# Side-chain changes in a minibinder against a LysR-type helix-turn-helix domain

The target was a bacterial HTH LysR-type domain-containing protein, possibly just one domain of it: MEFRQLGYFVAVAEERHFGRAARRLYVTGPSLSQQIQALERDLHVTLFERSPRSVVLTPAGEVLLQHAHVLLARAERARDEVRSVGPL

The starting design was an 89-residue minibinder: SNKSKKIMKEILRAARELLRAGKASKVKKGEKKKISKKAKRRIFRLARKAKSDEDLKDVLVWAVKKAVKEGGYDGDKLMRRLYRILGWQ

Backbone model:
Amino acid sequence: MEFRQLGYFVAVAEERHFGRAARRLYVTGPSLSQQIQALERDLHVTLFERSPRSVVLTPAGEVLLQHAHVLLARAERARDEVRSVGPL
Amino acid sequence: SNKSKKIMKEILRAARELLRAGKASKVKKGEKKKISKKAKRRIFRLARKAKSDEDLKDVLVWAVKKAVKEGGYDGDKLMRRLYRILGWQ
């Protein structure tokens, strides 16, 4: 599981639409879909339920979304602390 | 916990609304947008709610920083005060 994949997952979850998420991320729809599928394979779960008219989080997807926000935020804090070259 | 989940949702909504306000605002080329007093009060209220929860602190800073950057705001004073409220400086 990689931070890029979490970022892509969050975009799809927030947009509730693969096409809009892909445009937001400046990637192609197929590339975004492949990364979500890779994440699902890595975790051995389905994260989204797709129908002709909707993209909805599964129960596993809801759990991941909560964790993804925290993980991405903590990673950014770690990056900022490193760039600060010392204690806060 | 259900309380932490509610505060998380409030944080993400506040940041999204700040971003939307920034994107809707028109300023002269080269100028940075001002964050409204109402938005500042909301962010600081959320900071106080999040103060005892390290995860909520991280998400608040991350979400606000992102909204400030992408919204084209000058957020330096806001972020410094936010850090102080959270006990980071």

The site was helical, comprising target V10, E14, E15 and R24, along with H69, V70, L72, A73, R74, E76, R77 and D80. The binder met it mainly through helix 3, with further contacts from helix 1 and a terminal loop.

All structures and binding effects here came from a prediction model, not from laboratory tests. Each design was made from, and compared with, the best sequence up to that point, called the parent sequence.

## E54P

E54P seemed not to matter for predicted binding and was not kept. Binder E54, in helix 3, had formed a salt bridge with target R77, whereas proline made no lasting contact. That bridge appeared dispensable, perhaps because binder D58 also paired with R77.

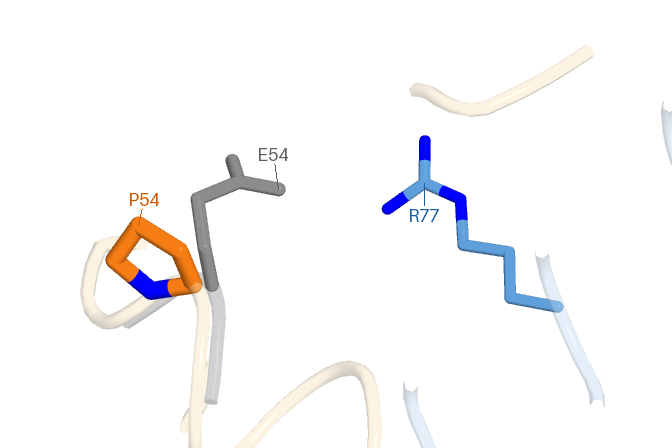
E54P near target R77, with the old side chain gray, the new one orange and target residues blue, as in all close-ups. Each close-up shows one of several predicted models, with close polar atoms joined by dashes; the description keeps to bonds found in a majority of the models.

## K5R and L12A

The sequence containing K5R and L12A was predicted to bind more loosely and was dropped. In binder helix 1, K5 had rested against target Q66 and L12 against target H69. The variant could not be placed reliably. Alanine offers much less nonpolar surface than leucine, but the loss could not be assigned to either change.

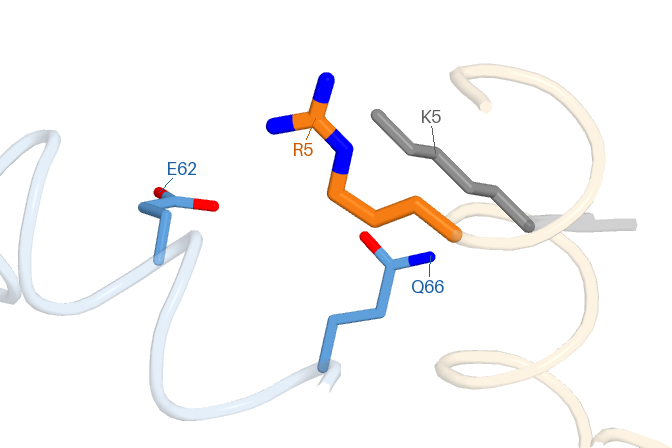
K5R with target E62 and Q66.

## K66R

When introduced into this binder, K66R improved predicted binding and was carried forward. Binder K66, in helix 3, had sat near the similarly charged target R24. Arginine still had that neighbour but added a salt bridge to target E14. Its longer reach and broad guanidinium group probably let it find an acidic partner that lysine had missed.

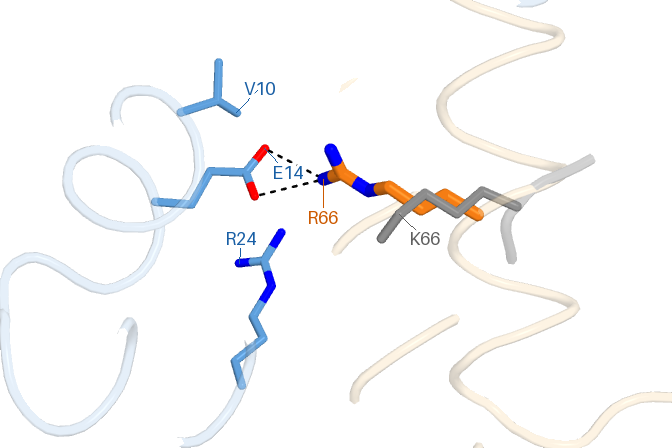
K66R with target V10, E14 and R24.

## W88R

W88R seemed to help binding in the model and joined the parent sequence. Binder W88, in the terminal loop, had leaned on target R77. Arginine preserved that contact while bringing two positive charges together. Arginines can stack on one another, but these contacts did not explain the gain.

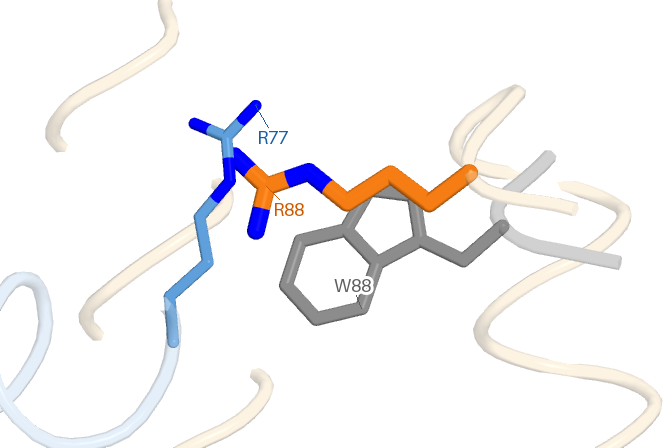
W88R with target R77.

## L12M and W62L

The sequence containing L12M and W62L was predicted to bind far more loosely and was discarded. Binder L12 had touched target H69, while W62, in helix 3, had covered target H69, L72, A73 and E76. No dependable binding arrangement emerged for the variant. Leucine cannot cover as much surface as tryptophan, a plausible cause, although L12M may have contributed.

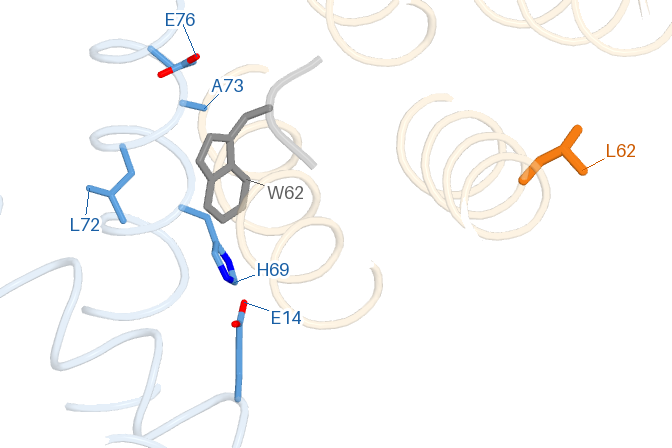
W62L laid onto the earlier design's pose, with target E14, H69, L72, A73 and E76.

## D58Y and W62Y

Introduced together, D58Y and W62Y severely impaired predicted binding, so the parent sequence stayed. Binder D58, in helix 3, had nestled against target A73, R74 and R77 and formed a salt bridge with R77. One helical turn away, W62 had spanned the patch around target H69. The model could not place the variant with confidence. The pair removed a negative charge, added bulk at 58 and shrank the ring system at 62, and any of these could have mattered.

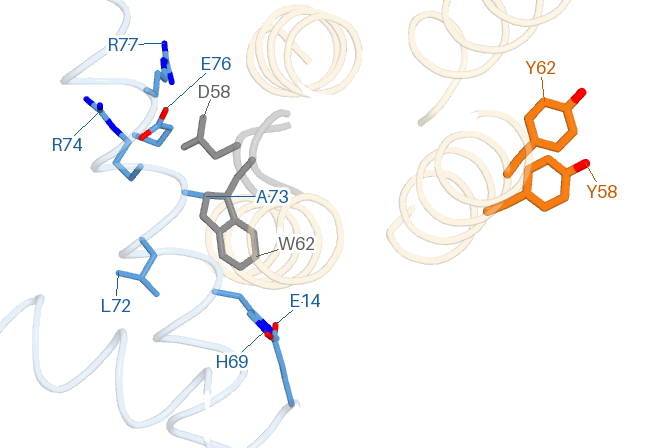
W62Y and D58Y laid onto the earlier design's pose, with target E14, H69, L72, A73, R74, E76 and R77.

## L12F

L12F seemed to hurt predicted binding and was not retained. Phenylalanine at binder position 12 touched target H69 just as leucine had, so no lost contact accounted for the result. A flat, rigid ring may have fitted this space less well than a branched aliphatic side chain.

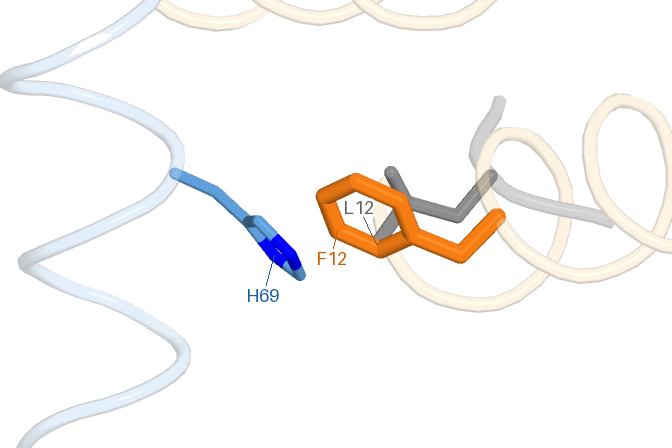
L12F with target H69.

## R16M and K65R

The sequence containing R16M and K65R was predicted to bind more tightly and became the parent sequence. In binder helix 1, R16 had made no persistent target contact, whereas methionine settled against target E14. In helix 3, R65 preserved the salt bridges that K65 had made with target E76 and D80. Binder E70 also gained a salt bridge to target R24. This design alone could not divide the credit between the changes.

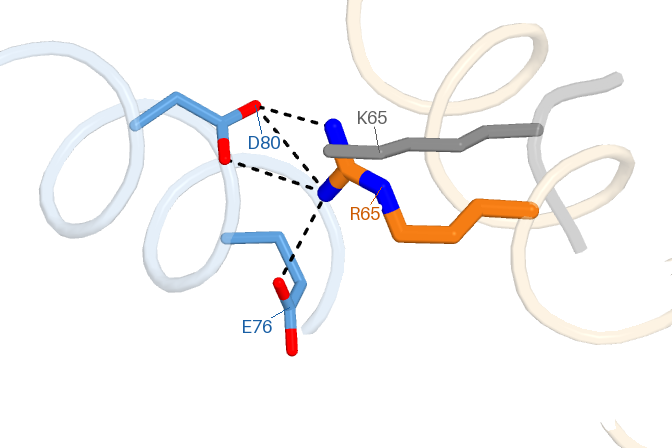
K65R with target E76 and D80.

## Y83R

When introduced into this binder, Y83R improved predicted binding and was kept. At this position in binder helix 4, both tyrosine and arginine only grazed target D80. Elsewhere, binder W62 lost its contact with target E76. A positive charge near an acidic patch might have helped, but no new salt bridge appeared to support that reading.

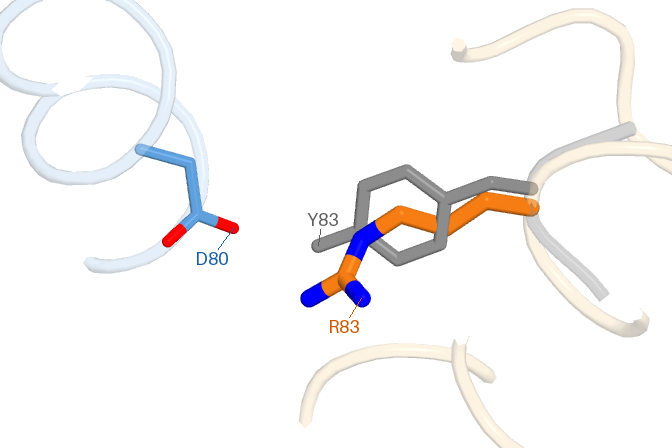
Y83R with target D80.

## K3E

K3E seemed to hurt binding in the model and was rejected. Neither residue at this position in binder helix 1 engaged the target consistently, and W62 actually regained its contact with target E76. The charge reversal may have acted indirectly, but the contacts left the loss unexplained.

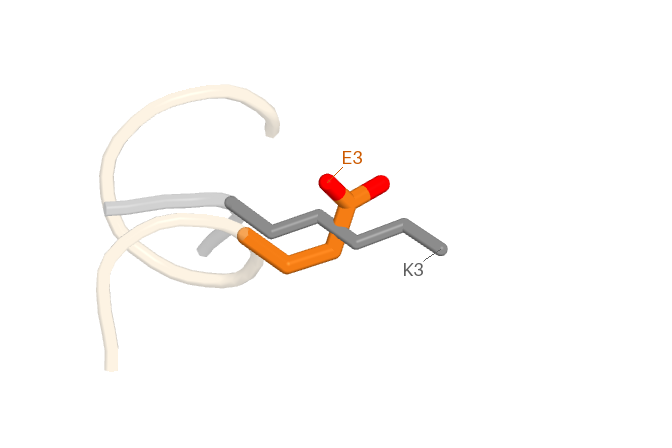
K3E, with no target residue close enough to be drawn.

## D55E

The sequence containing D55E was predicted to bind far more loosely and was set aside. Binder D55, in helix 3, had sat against target V70, and the glutamate variant had no trustworthy placement. The charge was unchanged and the side chain only one methylene longer, which suggested a tight limit on space or geometry here.

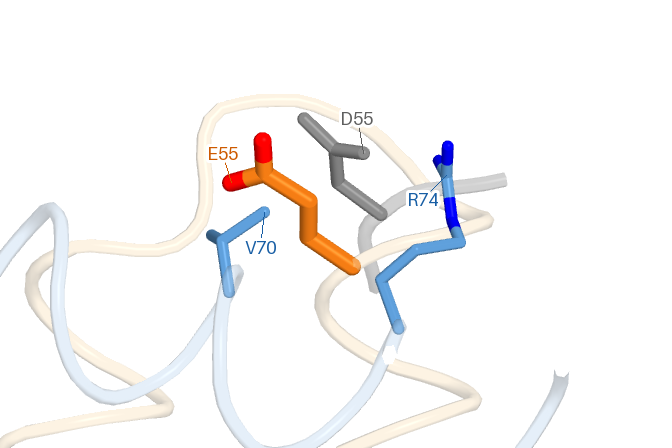
D55E laid onto the earlier design's pose, with target V70 and R74.

## D55E and D58N

Introduced together, D55E and D58N greatly impaired predicted binding, and neither was kept. In the parent sequence, D55 had touched target V70, and D58 had touched target A73 and R77, pairing with the latter's charge. The variant's position on the target was again uncertain. Neutral asparagine cannot form a salt bridge, but D55E had caused a large loss by itself, so the cost of D58N remained unknown.

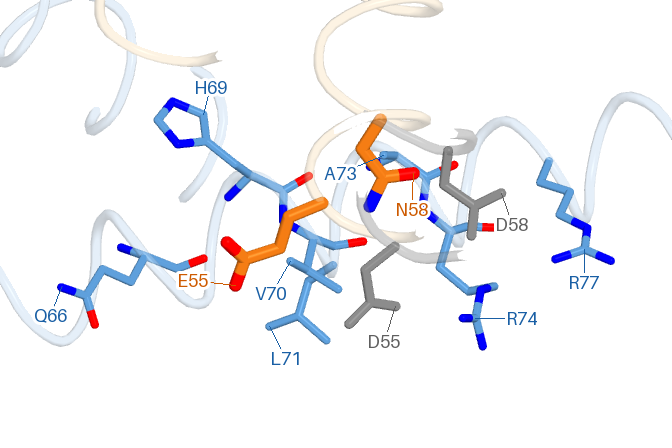
D58N and D55E laid onto the earlier design's pose, with target Q66, H69, V70, L71, A73, R74 and R77.

## R83V

R83V seemed to hurt predicted binding badly and was dropped. Binder R83 had just brushed target D80, and valine made no sustained contact. So marginal an interaction hardly explained so large a loss. Valine is uncharged, shorter than both arginine and the original tyrosine, and poorly suited to helices, so it may also have unsettled helix 4.

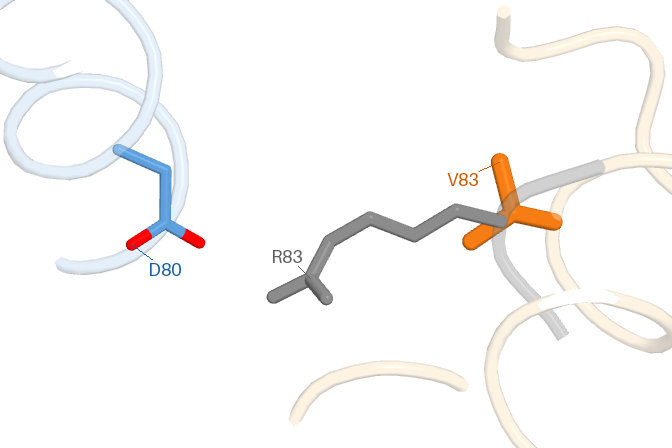
R83V with target D80.

## S52K

The sequence containing S52K was predicted to bind about as tightly as the parent sequence, which stayed in place. Neither serine nor lysine in this binder loop held a contact with the target, consistent with a position outside the interface. Binder W62 touched target E76 again, with no evident benefit.

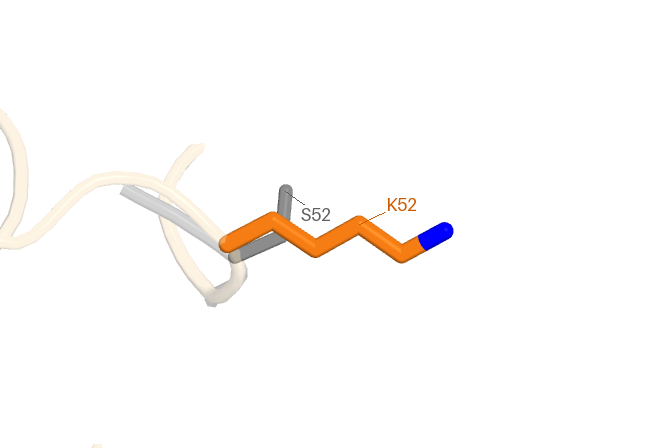
S52K, with no target residue close enough to be drawn.

## L12Y

When introduced into this binder, L12Y sharply impaired predicted binding and was not carried forward. Tyrosine kept leucine's contact with target H69 and also reached target E14. Binder W62 regained target E76, but binder V59, in helix 3, lost touch with target A73. Together with L12F, this suggested that an aromatic ring fitted poorly at 12, with the longer tyrosine perhaps nudging helix 3 out of place.

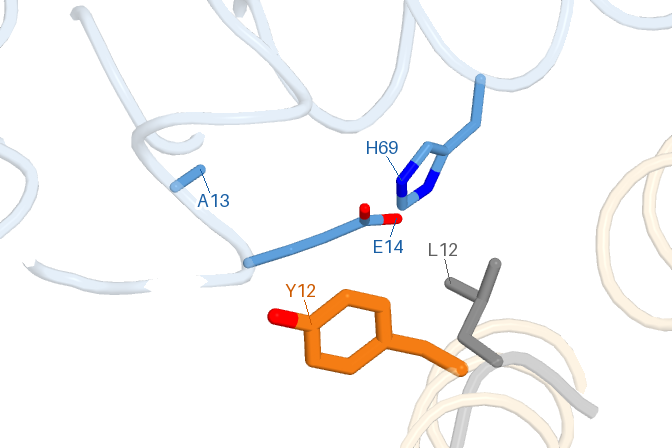
L12Y with target A13, E14 and H69.

## D58I

D58I seemed to hurt binding greatly in the model and was rejected. Isoleucine retained aspartate's contacts with target A73 and R77 and added R74, but could not form the salt bridge to R77. Binder V59 lost target A73 and binder R88 moved out of contact with R77, while W62 regained target E76. A nonpolar group was probably a poor substitute for a carboxylate beside the target's arginines.

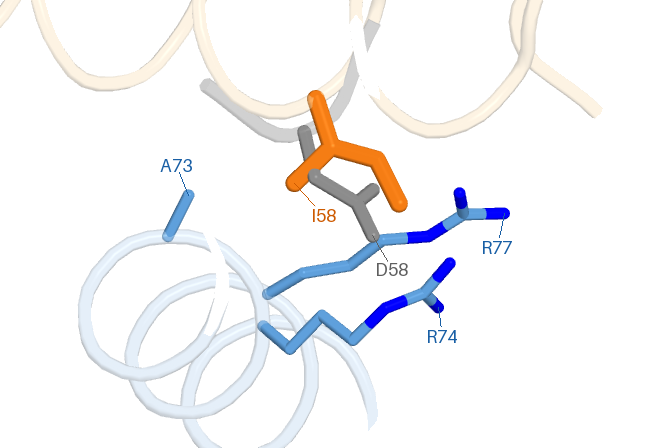
D58I with target A73, R74 and R77.

## L12D and R65E

The sequence containing L12D and R65E was predicted to bind far more loosely and was discarded. Binder D12 still touched target H69 and formed a hydrogen bond with it, but brought negative charge close to target E14. Binder E65 lost arginine's salt bridges to target E76 and D80 and made no stable contact.

Elsewhere, binder K5 picked up target Q66, E54 lost its bridge to target R77, and D58 and V59 both lost target A73. Each change put an acid near target acids, so repulsion was a likely factor, though their effects could not be separated.

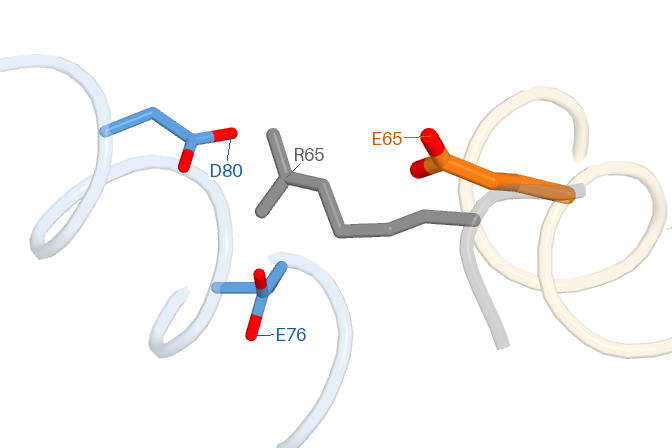
R65E with target E76 and D80.

## D58E

When introduced into this binder, D58E strongly impaired predicted binding and was not kept. Glutamate bridged to both target R74 and R77, where aspartate had bridged only to R77, but it gave up target A73. Binder V59 also lost A73, E54 lost its bridge to R77, and R88 no longer rested on R77, although W62 regained target E76.

The added salt bridge apparently came at the expense of close fit. Taken with D58I, this suggested that position 58 needed both negative charge and a short side chain.

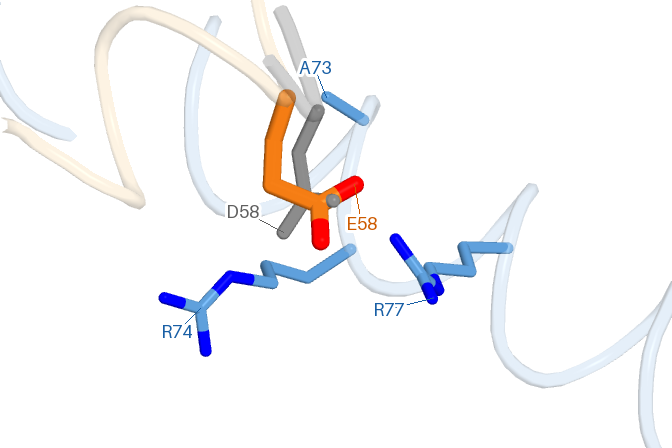
D58E with target A73, R74 and R77.

## R65K

R65K seemed to hurt predicted binding, so arginine stayed. Lysine at binder position 65 made the same contact with target E76 and the same salt bridges to E76 and D80. Guanidinium may have shared hydrogen bonds between these acids more effectively. This reversal suggested that K65R had contributed to the earlier paired gain, while the effect of R16M remained untested on its own.

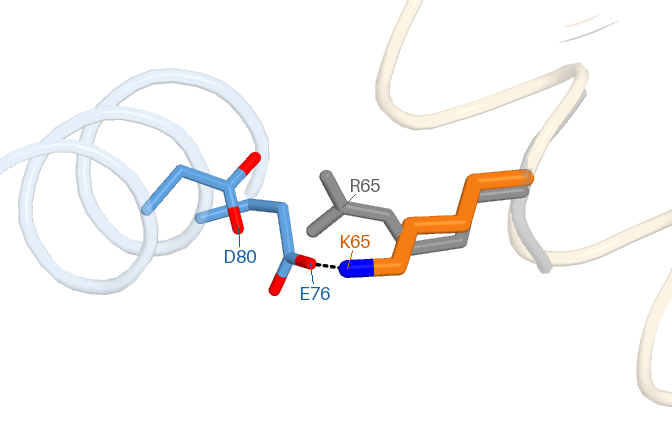
R65K with target E76 and D80.

## The final sequence

The best design overall carried R16M, K65R, K66R, Y83R and W88R: SNKSKKIMKEILRAAMELLRAGKASKVKKGEKKKISKKAKRRIFRLARKAKSDEDLKDVLVWAVRRAVKEGGYDGDKLMRRLRRILGRQ

It was predicted to bind far better than the starting design, and its interface was modelled with confidence.

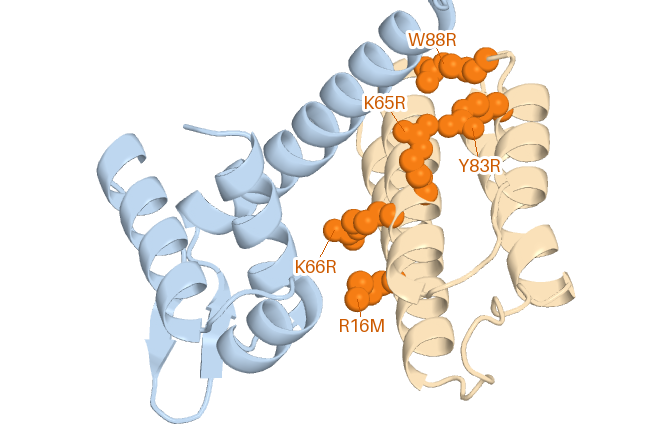
The whole final complex, with the target pale blue, the binder pale orange and side chains that differ from the start as orange spheres.

## What this target wants from a binder

The predictions favored a close, largely nonpolar fit over target H69, V70, L72 and A73, supplied by binder L12, V59 and W62. Leucine outperformed aromatic residues at 12. Tryptophan looked worth keeping at 62, although it was only replaced alongside other changes, and V59 was never varied. Short aspartates were favored at binder 55, against target V70, and at 58, against target A73 and R77.

Around that core, the model preferred arginine to lysine at binder 65, facing target E76 and D80, and at 66, facing target E14. It also favored arginine at 83 and 88, for less clear reasons. Binder M16 and R20 met the target at E14, the latter through a hydrogen bond to its backbone, and binder E70 paired with target R24, but none was tested alone. Positions 52 and 54 each tolerated the one change tried.

The predictions argued against lengthening either aspartate, and against isoleucine at 58, phenylalanine or tyrosine at 12, valine at 83 and glutamate at 3. More tentatively, they discouraged placing acids opposite target E14, E76 and D80. Above all, they favored preserving the fit of helix 3 against target A73 over adding a new contact at its expense.